# Fitting a helical minibinder to the loops of a DUF59 protein

This site on the DUF59 domain-containing protein poses a problem of mixed chemistry. Much of it is loop, with prolines and other nonpolar side chains lying among carboxylates and exposed backbone groups. A binder has to cover the greasy parts while compensating any polar group it pulls out of water.

The target sequence is: MSTEEEIRNVLKQCYDPEIPVNIVDLGLVYGIEVKDKKVQVKMTLTAPGCPLAGFIVKDVEKKLKAIPGVDEADVQLVWDPPWSPDRMSDNAKKTLGFTR

The starting minibinder, 93 residues long, is: GPADLDPEEEARWLFNVGKEMIKWIRTADTEAERRRSRRRLRRMIRGASREQLEYILRVLERKKGWYEGYGLERNARITQELIEVVEELLAEQ

Predicted complex (target, then binder):
């Protein structure tokens, strides 16, 4: 439980390649599983076909592996369900101009 | 140019382009401001590969659709103006 909270806090330091909002506030993180010392994160990006998808995955994995007690990190990019603005936090919606 | 960037440099470039476009959509209230933002976008993406321009176009079209779904006509219009800049550059390829 505290390990999942630590993971979420690290993910808040990761950004979508085009949007100046962290991936948690954007609603890009679909799932986090922790078993033993392995972390699995299921996430998406706001735009399919991003040429930097592999780089972003590796960067997130690197940051997760830096957490004490994490031996392995596996980030899986998924495209279903497709991301939509409804998944964003209220603060992210304001930053991106969806709310007045 | 952007076509020659390594992956880390390309990520920073895409992030900066996206950041500026969001800023312009939120803040460019006058025609002069919108003309300036279109000029700046053209400058930022000059020399981008066809693949990079097509990706940016897909991003903008999705954003326009999201703004339209929220009834945000002004934001959708500004986004459409940015789409047209990218389309002009694609036509020059």
């Amino acid at each position: 439980m505290s390990t999942e909270e630590e993971i979420r806090n690290v993910l808040k330091q990761c950004y979508d390649p085009e949007i100046p909002v962290n991936i948690v506030d954007l609603g890009l993180v679909y799932g986090i599983e922790v078993k033993d010392k392995k972390v699995q994160v299921k996430m998406t990006l706001t735009a399919p076909g991003c040429p930097l998808a592999g780089f972003i995955v590796k960067d997130v994995e690197k940051k997760l592996k830096a957490i004490p007690g994490v031996d392995e990190a596996d980030v899986q990019l998924v495209w279903d369900p497709p991301w939509s603005p409804d998944r964003m936090s209220d603060n992210a919606k304001k930053t991106l101009g969806f709310t007045r | 140019g952007p076509a020659d960037l390594d992956p880390e440099e390309e990520a920073r470039w895409l992030f900066n382009v996206g950041k500026e476009m969001i800023k312009w959509i939120r803040t460019a209230d006058t025609e002069a401001e919108r003309r300036r933002s279109r000029r700046r976008l053209r400058r930022m993406i000059r020399g981008a590969s066809r693949e990079q321009l097509e990706y940016i176009l897909r991003v903008l079209e999705r954003k326009k659709g999201w703004y339209e779904g929220y009834g945000l006509e002004r934001n959708a219009r500004i986004t459409q103006e940015l789409i047209e800049v990218v389309e002009e550059l694609l036509a020059e390829q």

The binder approaches mainly with helices 1 and 3, helped by a loop and helix 4. Each round makes one swap in the parent, meaning the best design so far. All structures and binding effects here are computed estimates that still need testing at the bench.

## Helix 3 along the target's loops

We begin with Lys63 to Trp, in helix 3. Its predicted effect on binding, judged against the parent, is a large improvement. The lysine only grazes target Glu18 and Ile19, whereas the tryptophan rests against Ile19. A broad indole probably covers that nonpolar side chain better than a flexible, charged lysine can. Binder helix 1 also gains contact with target Pro20, while losing its contacts with Leu52 and a backbone hydrogen bond to Pro17. Trp63 is carried forward.

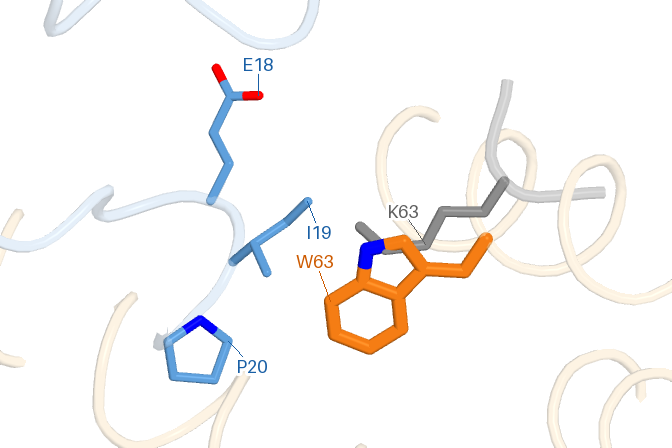
Lys63 to Trp, with the old side chain gray, the new one orange, and target Glu18, Ile19 and Pro20 blue. Dashes in these pictures mark polar contacts in a single prediction; a bond that most other predictions lack is treated as absent in the text.

With Tyr70 to Met, at the end of helix 3, modelled binding appears greatly diminished. The tyrosine lies against target Pro85 and Phe98 and hydrogen-bonds to Asp86. Methionine keeps only Phe98, so the missing ring and hydroxyl are both plausible causes. Tyr70 stays.

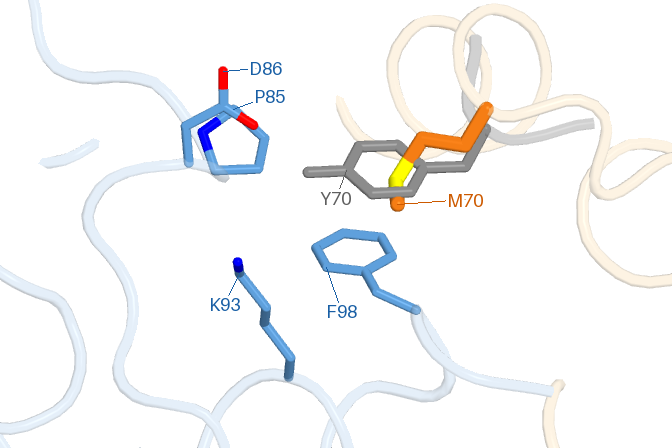
Tyr70 to Met, beside target Pro85, Asp86, Lys93 and Phe98.

It would seem that Tyr67 to Trp, one turn back, leaves predicted affinity lower. Either ring meets target Phe98, but tryptophan loses the hydrogen bond to the target's Leu96 backbone, and binder Trp63 comes away from target Ile19. The larger ring may disturb its neighbour as well as lacking a suitably placed donor. The parent keeps Tyr67.

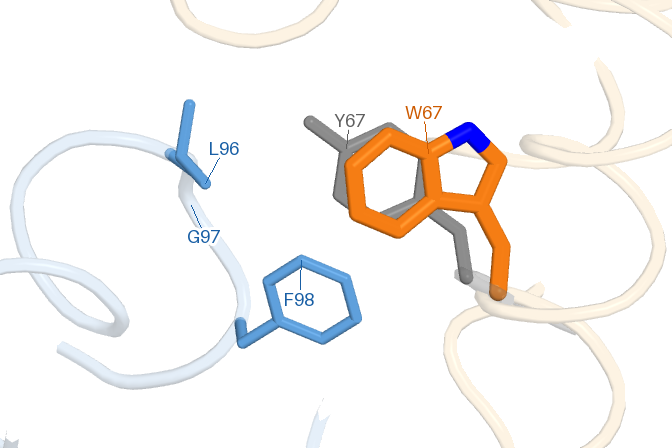
Tyr67 to Trp, with target Leu96, Gly97 and Phe98.

## The contact face of helix 1

The Arg26 to Lys variant is predicted to engage the target about as strongly as the parent does. From helix 1, arginine hydrogen-bonds to the backbone of target Lys94 and touches Gly97. Lysine does both, and also leans on target Thr95 and bonds to its backbone. Either long, cationic donor apparently serves, and the extra contacts bring no clear benefit. Arg26 remains.

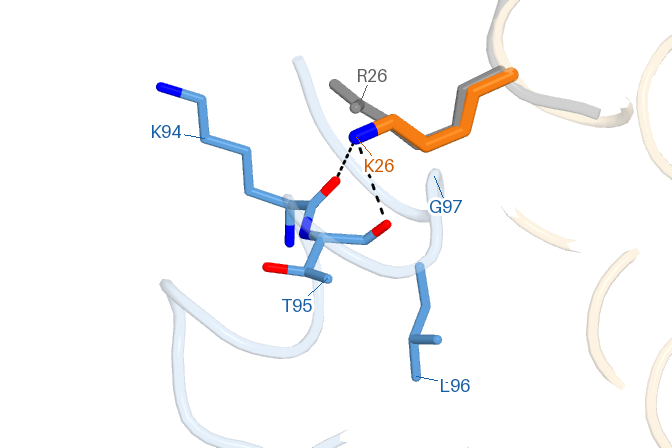
Arg26 to Lys, alongside target Lys94, Thr95, Leu96 and Gly97.

With Gly18 to Phe installed in helix 1, the design is expected to prove a far superior binder. Glycine scarcely reaches target Pro20, while the new ring lies against target Glu18. Binder Arg26 gains contact with target Thr95, and binder Trp66 with target Thr46. The ring probably fills space that glycine leaves empty, and replacing glycine may also steady the helix. Phe18 joins Trp63 in the parent.

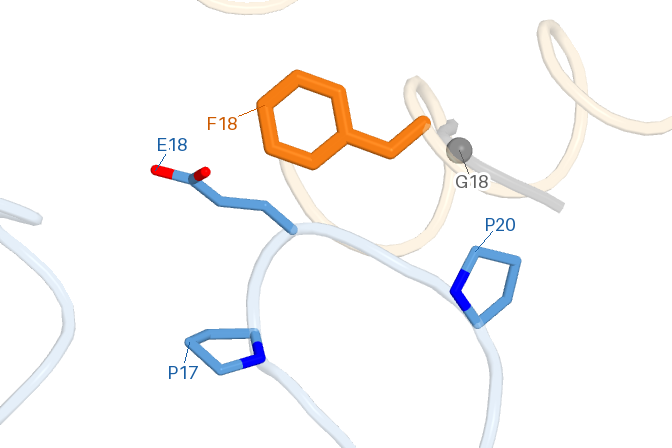
Binder Gly18 to Phe, near target Pro17, Glu18 and Pro20.

## Helix 3 and the target's carboxylates

For Tyr70 to Trp, the prediction is unfavorable. The indole keeps target Pro85 and Phe98 and spreads over Asp86 and Lys93. It gives up, however, the hydrogen bonds that tyrosine makes in this parent to the side chain and backbone of target Asp86. Wider coverage seems not to repay that loss, and the swap is dropped.

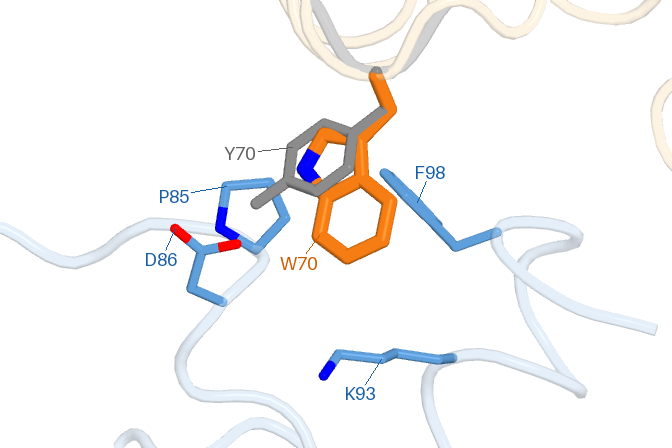
Tyr70 to Trp, among target Pro85, Asp86, Lys93 and Phe98.

The computed effect of Arg62 to Met, midway along helix 3, is a large reduction in binding. In the parent, arginine forms a salt bridge with target Glu18 and sits against Ala47. Methionine merely brushes these and nearby target Ile19 and Thr46. A neutral side chain likely leaves the carboxylate crowded by binder residues and short of a countercharge. Arg62 is retained.

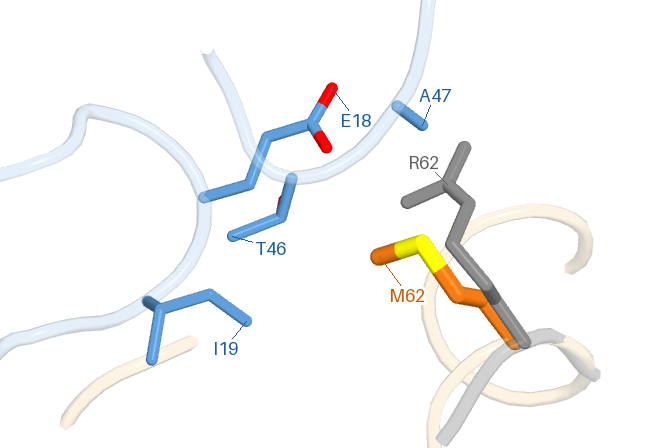
Arg62 to Met, with target Glu18, Ile19, Thr46 and Ala47.

Tyr70 to Met comes up again, now alongside Phe18, and predicted binding appears sharply diminished. This time methionine only skims target Pro85, Asp86 and Phe98, replacing neither the tyrosine's close fit nor its hydrogen bonds. The gain in helix 1 evidently does not make Tyr70 dispensable.

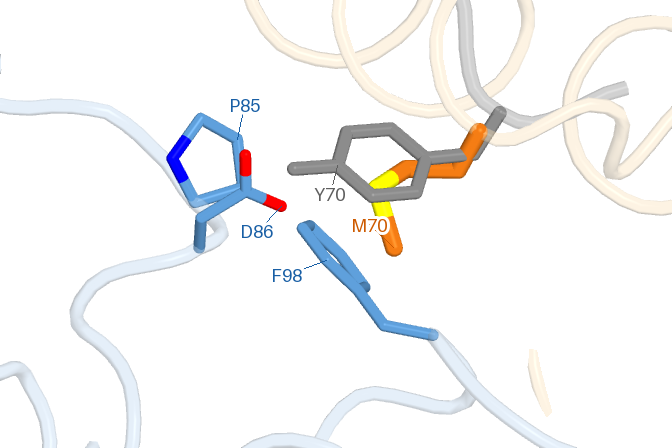
Tyr70 to Met, next to target Pro85, Asp86 and Phe98.

## Around target Gly97 and Glu18

Leu72 to Asn, in the loop after helix 3, would seem to leave computed affinity about where it was. Leucine's nonpolar contact with target Phe98 becomes a hydrogen bond to the Gly97 backbone. Binder Tyr67 gains contact with that glycine, but binder Asn75 loses its bond there, and contacts from binder Ile22 to target Pro20 and binder Trp66 to target Thr46 lapse. The changes may simply cancel. Leu72 stays.

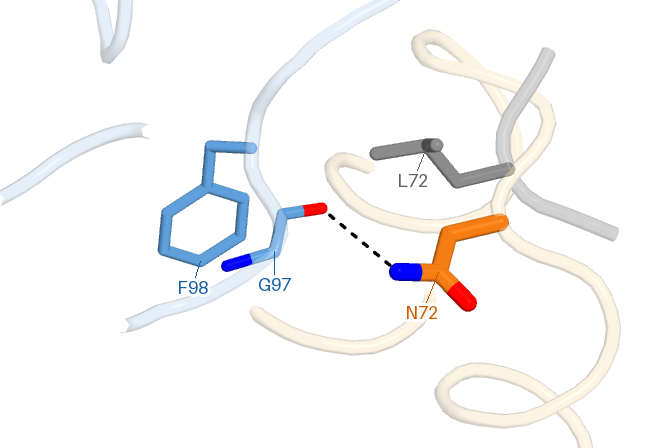
Leu72 to Asn, beside target Gly97 and Phe98.

Back in helix 1, the Phe18 to Arg variant is modelled as engaging the target far less strongly than the parent. Arginine touches target Glu18 and Pro20 but forms no salt bridge. Binder Tyr55 loses its hydrogen bond and contact with target Glu18, along with its contact with Pro51, and bonds to the target's Pro17 backbone instead. New contacts from binder Arg62 and Trp63 to target Glu18 do not compensate. An extra cation may upset an arrangement around the glutamate that a neutral ring supports. Phe18 is kept.

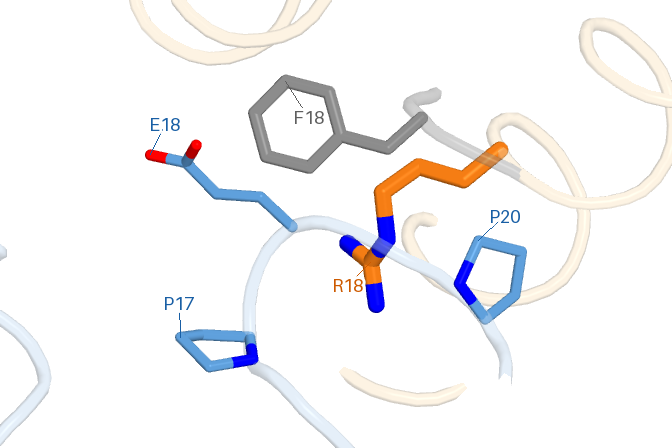
Binder Phe18 to Arg, with target Pro17, Glu18 and Pro20.

With Asn75 to Arg in helix 4, we expect an inferior binder. Arginine preserves asparagine's hydrogen bond to the target's Gly97 backbone, settles against that residue and also bonds to the backbone of target Thr99. These contacts do not explain the decline. The parent is unchanged.

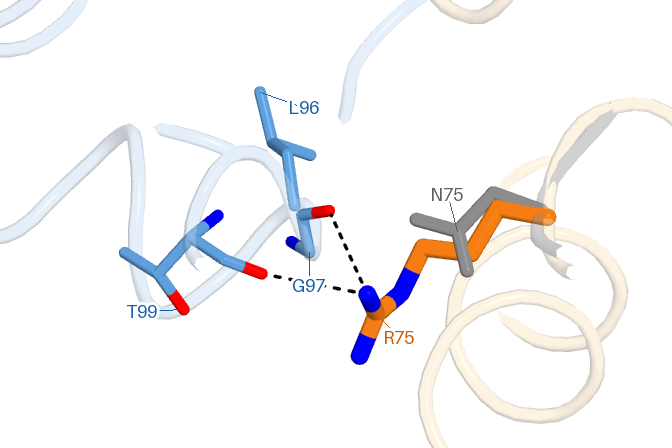
Asn75 to Arg, near target Leu96, Gly97 and Thr99.

At the same position, Asn75 to Asp computes as unfavorable. Aspartate trades the bond to target Gly97 for a salt bridge with target Arg100, and binder Arg26 gains a hydrogen bond to the target's Lys94 backbone. Losing the amide donor cannot be the whole story at this position, since arginine keeps that bond and also falls short. A small neutral side chain may simply suit it better, and Asn75 remains.

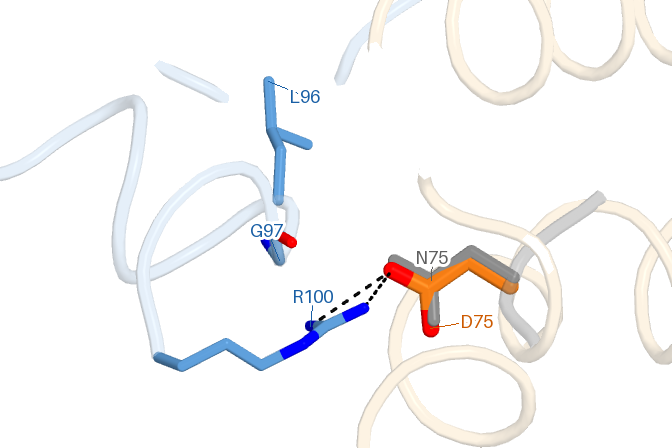
Asn75 to Asp, near target Leu96, Gly97 and Arg100.

## Helix 1 at target Tyr15 and Pro20

In the presence of Phe15 to Asn, predicted binding appears diminished. The binder's phenylalanine nestles against target Tyr15 and Pro20, whereas asparagine makes only glancing contact with target Asp16 and Pro17. A short polar group presumably cannot cover those rings, and the swap is set aside.

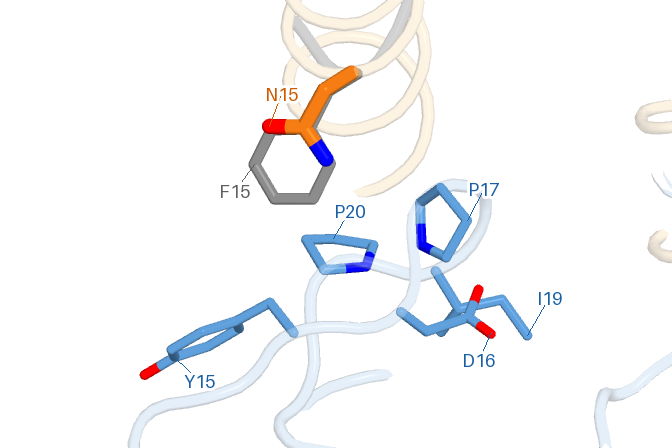
Binder Phe15 to Asn, with target Tyr15, Asp16, Pro17, Ile19 and Pro20.

It would seem that Phe15 to Leu leaves modelled affinity much lower. Leucine touches target Pro17 but likewise loses Tyr15 and Pro20, which suggests that the ring's shape and reach matter beyond its hydrophobicity. Why leucine fares worse than asparagine is not apparent from the contacts. Phe15 stays.

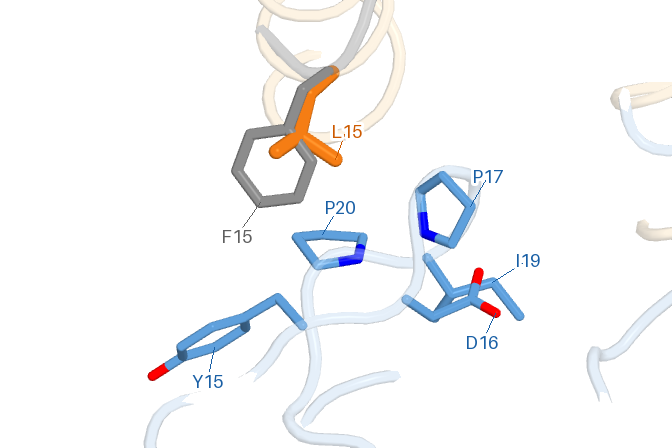
Binder Phe15 to Leu, with target Tyr15, Asp16, Pro17, Ile19 and Pro20.

## The patch at target Pro85 and Phe98

The Trp66 to Thr variant is predicted to hold the target less strongly than the parent does. From helix 3, the indole spans target Ile19, Thr46, Trp83, Pro85 and Phe98. Threonine reaches only Phe98, and binder Tyr70 loses its bond to the target's Asp86 backbone. Bridging these separate stretches of chain probably takes a large side chain, and Trp66 is retained.

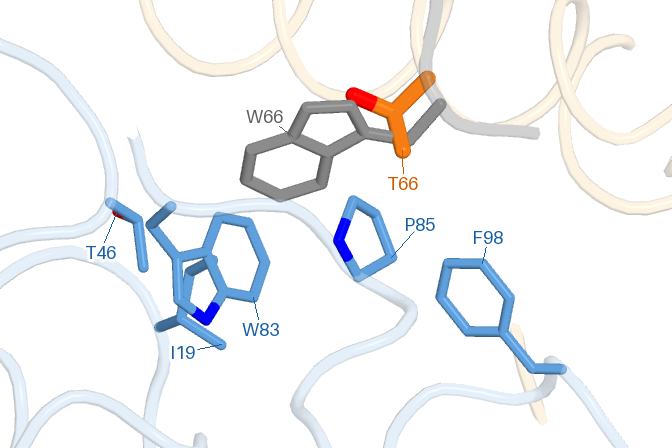
Trp66 to Thr, among target Ile19, Thr46, Trp83, Pro85 and Phe98.

For Tyr70 to Leu, the prediction is strongly unfavorable. Leucine keeps target Phe98 but loses Pro85 and the hydrogen bonds to Asp86. Taken with methionine's large loss and tryptophan's smaller one, this suggests that an aromatic ring reaching Pro85 does part of the job and the hydroxyl adds to it. The parent keeps its tyrosine.

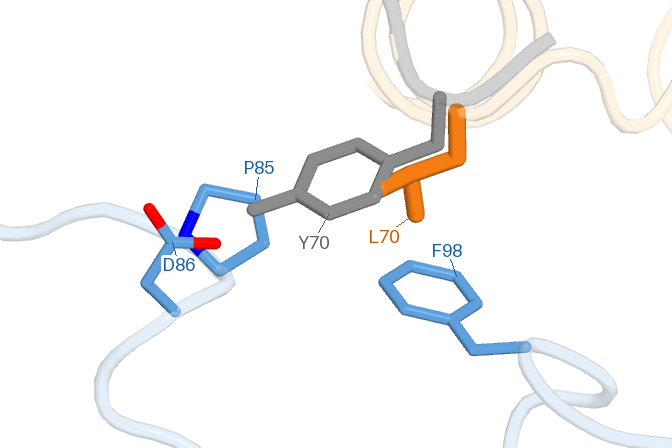
Tyr70 to Leu, beside target Pro85, Asp86 and Phe98.

## The interface as a whole

The best design carries Lys63 to Trp and Gly18 to Phe. It is predicted to bind far better than the starting design, and its interface is modelled with confidence.

Its sequence is: GPADLDPEEEARWLFNVFKEMIKWIRTADTEAERRRSRRRLRRMIRGASREQLEYILRVLERWKGWYEGYGLERNARITQELIEVVEELLAEQ

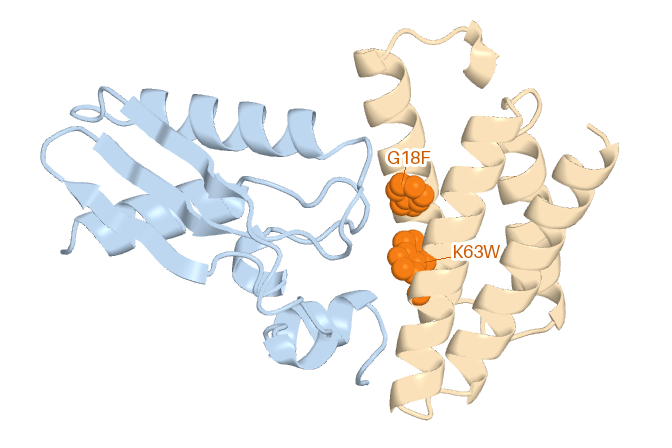
The final complex, with the target pale blue, the binder pale orange, and binder Phe18 and Trp63 as orange spheres.

The predictions favor aromatic side chains covering the target's loops. On binder helix 1, that means Phe15 against target Tyr15 and Pro20, and Phe18 against target Glu18. On helix 3, it means Trp63 over target Ile19, and Trp66 reaching from there to target Pro85 and Phe98.

They also favor well-placed polar partners among those rings. Binder Arg62 supplies the countercharge for target Glu18, which binder Tyr55 also hydrogen-bonds. Tyrosines at binder positions 67 and 70 pair ring contact with hydrogen bonds, to the target's Leu96 backbone and to Asp86 respectively. At the edge, binder position 26 tolerates lysine and 72 asparagine, while 75 does better with its neutral amide than with either charge tried.

The swaps to avoid, on these predictions, are those that remove the ring at binder positions 15, 66 or 70, enlarge Tyr67 or Tyr70 to tryptophan, neutralize Arg62, or put arginine at position 18. Added contacts alone are no assurance of better predicted binding, and both gains come from placing a ring where the old residue hardly meets the target.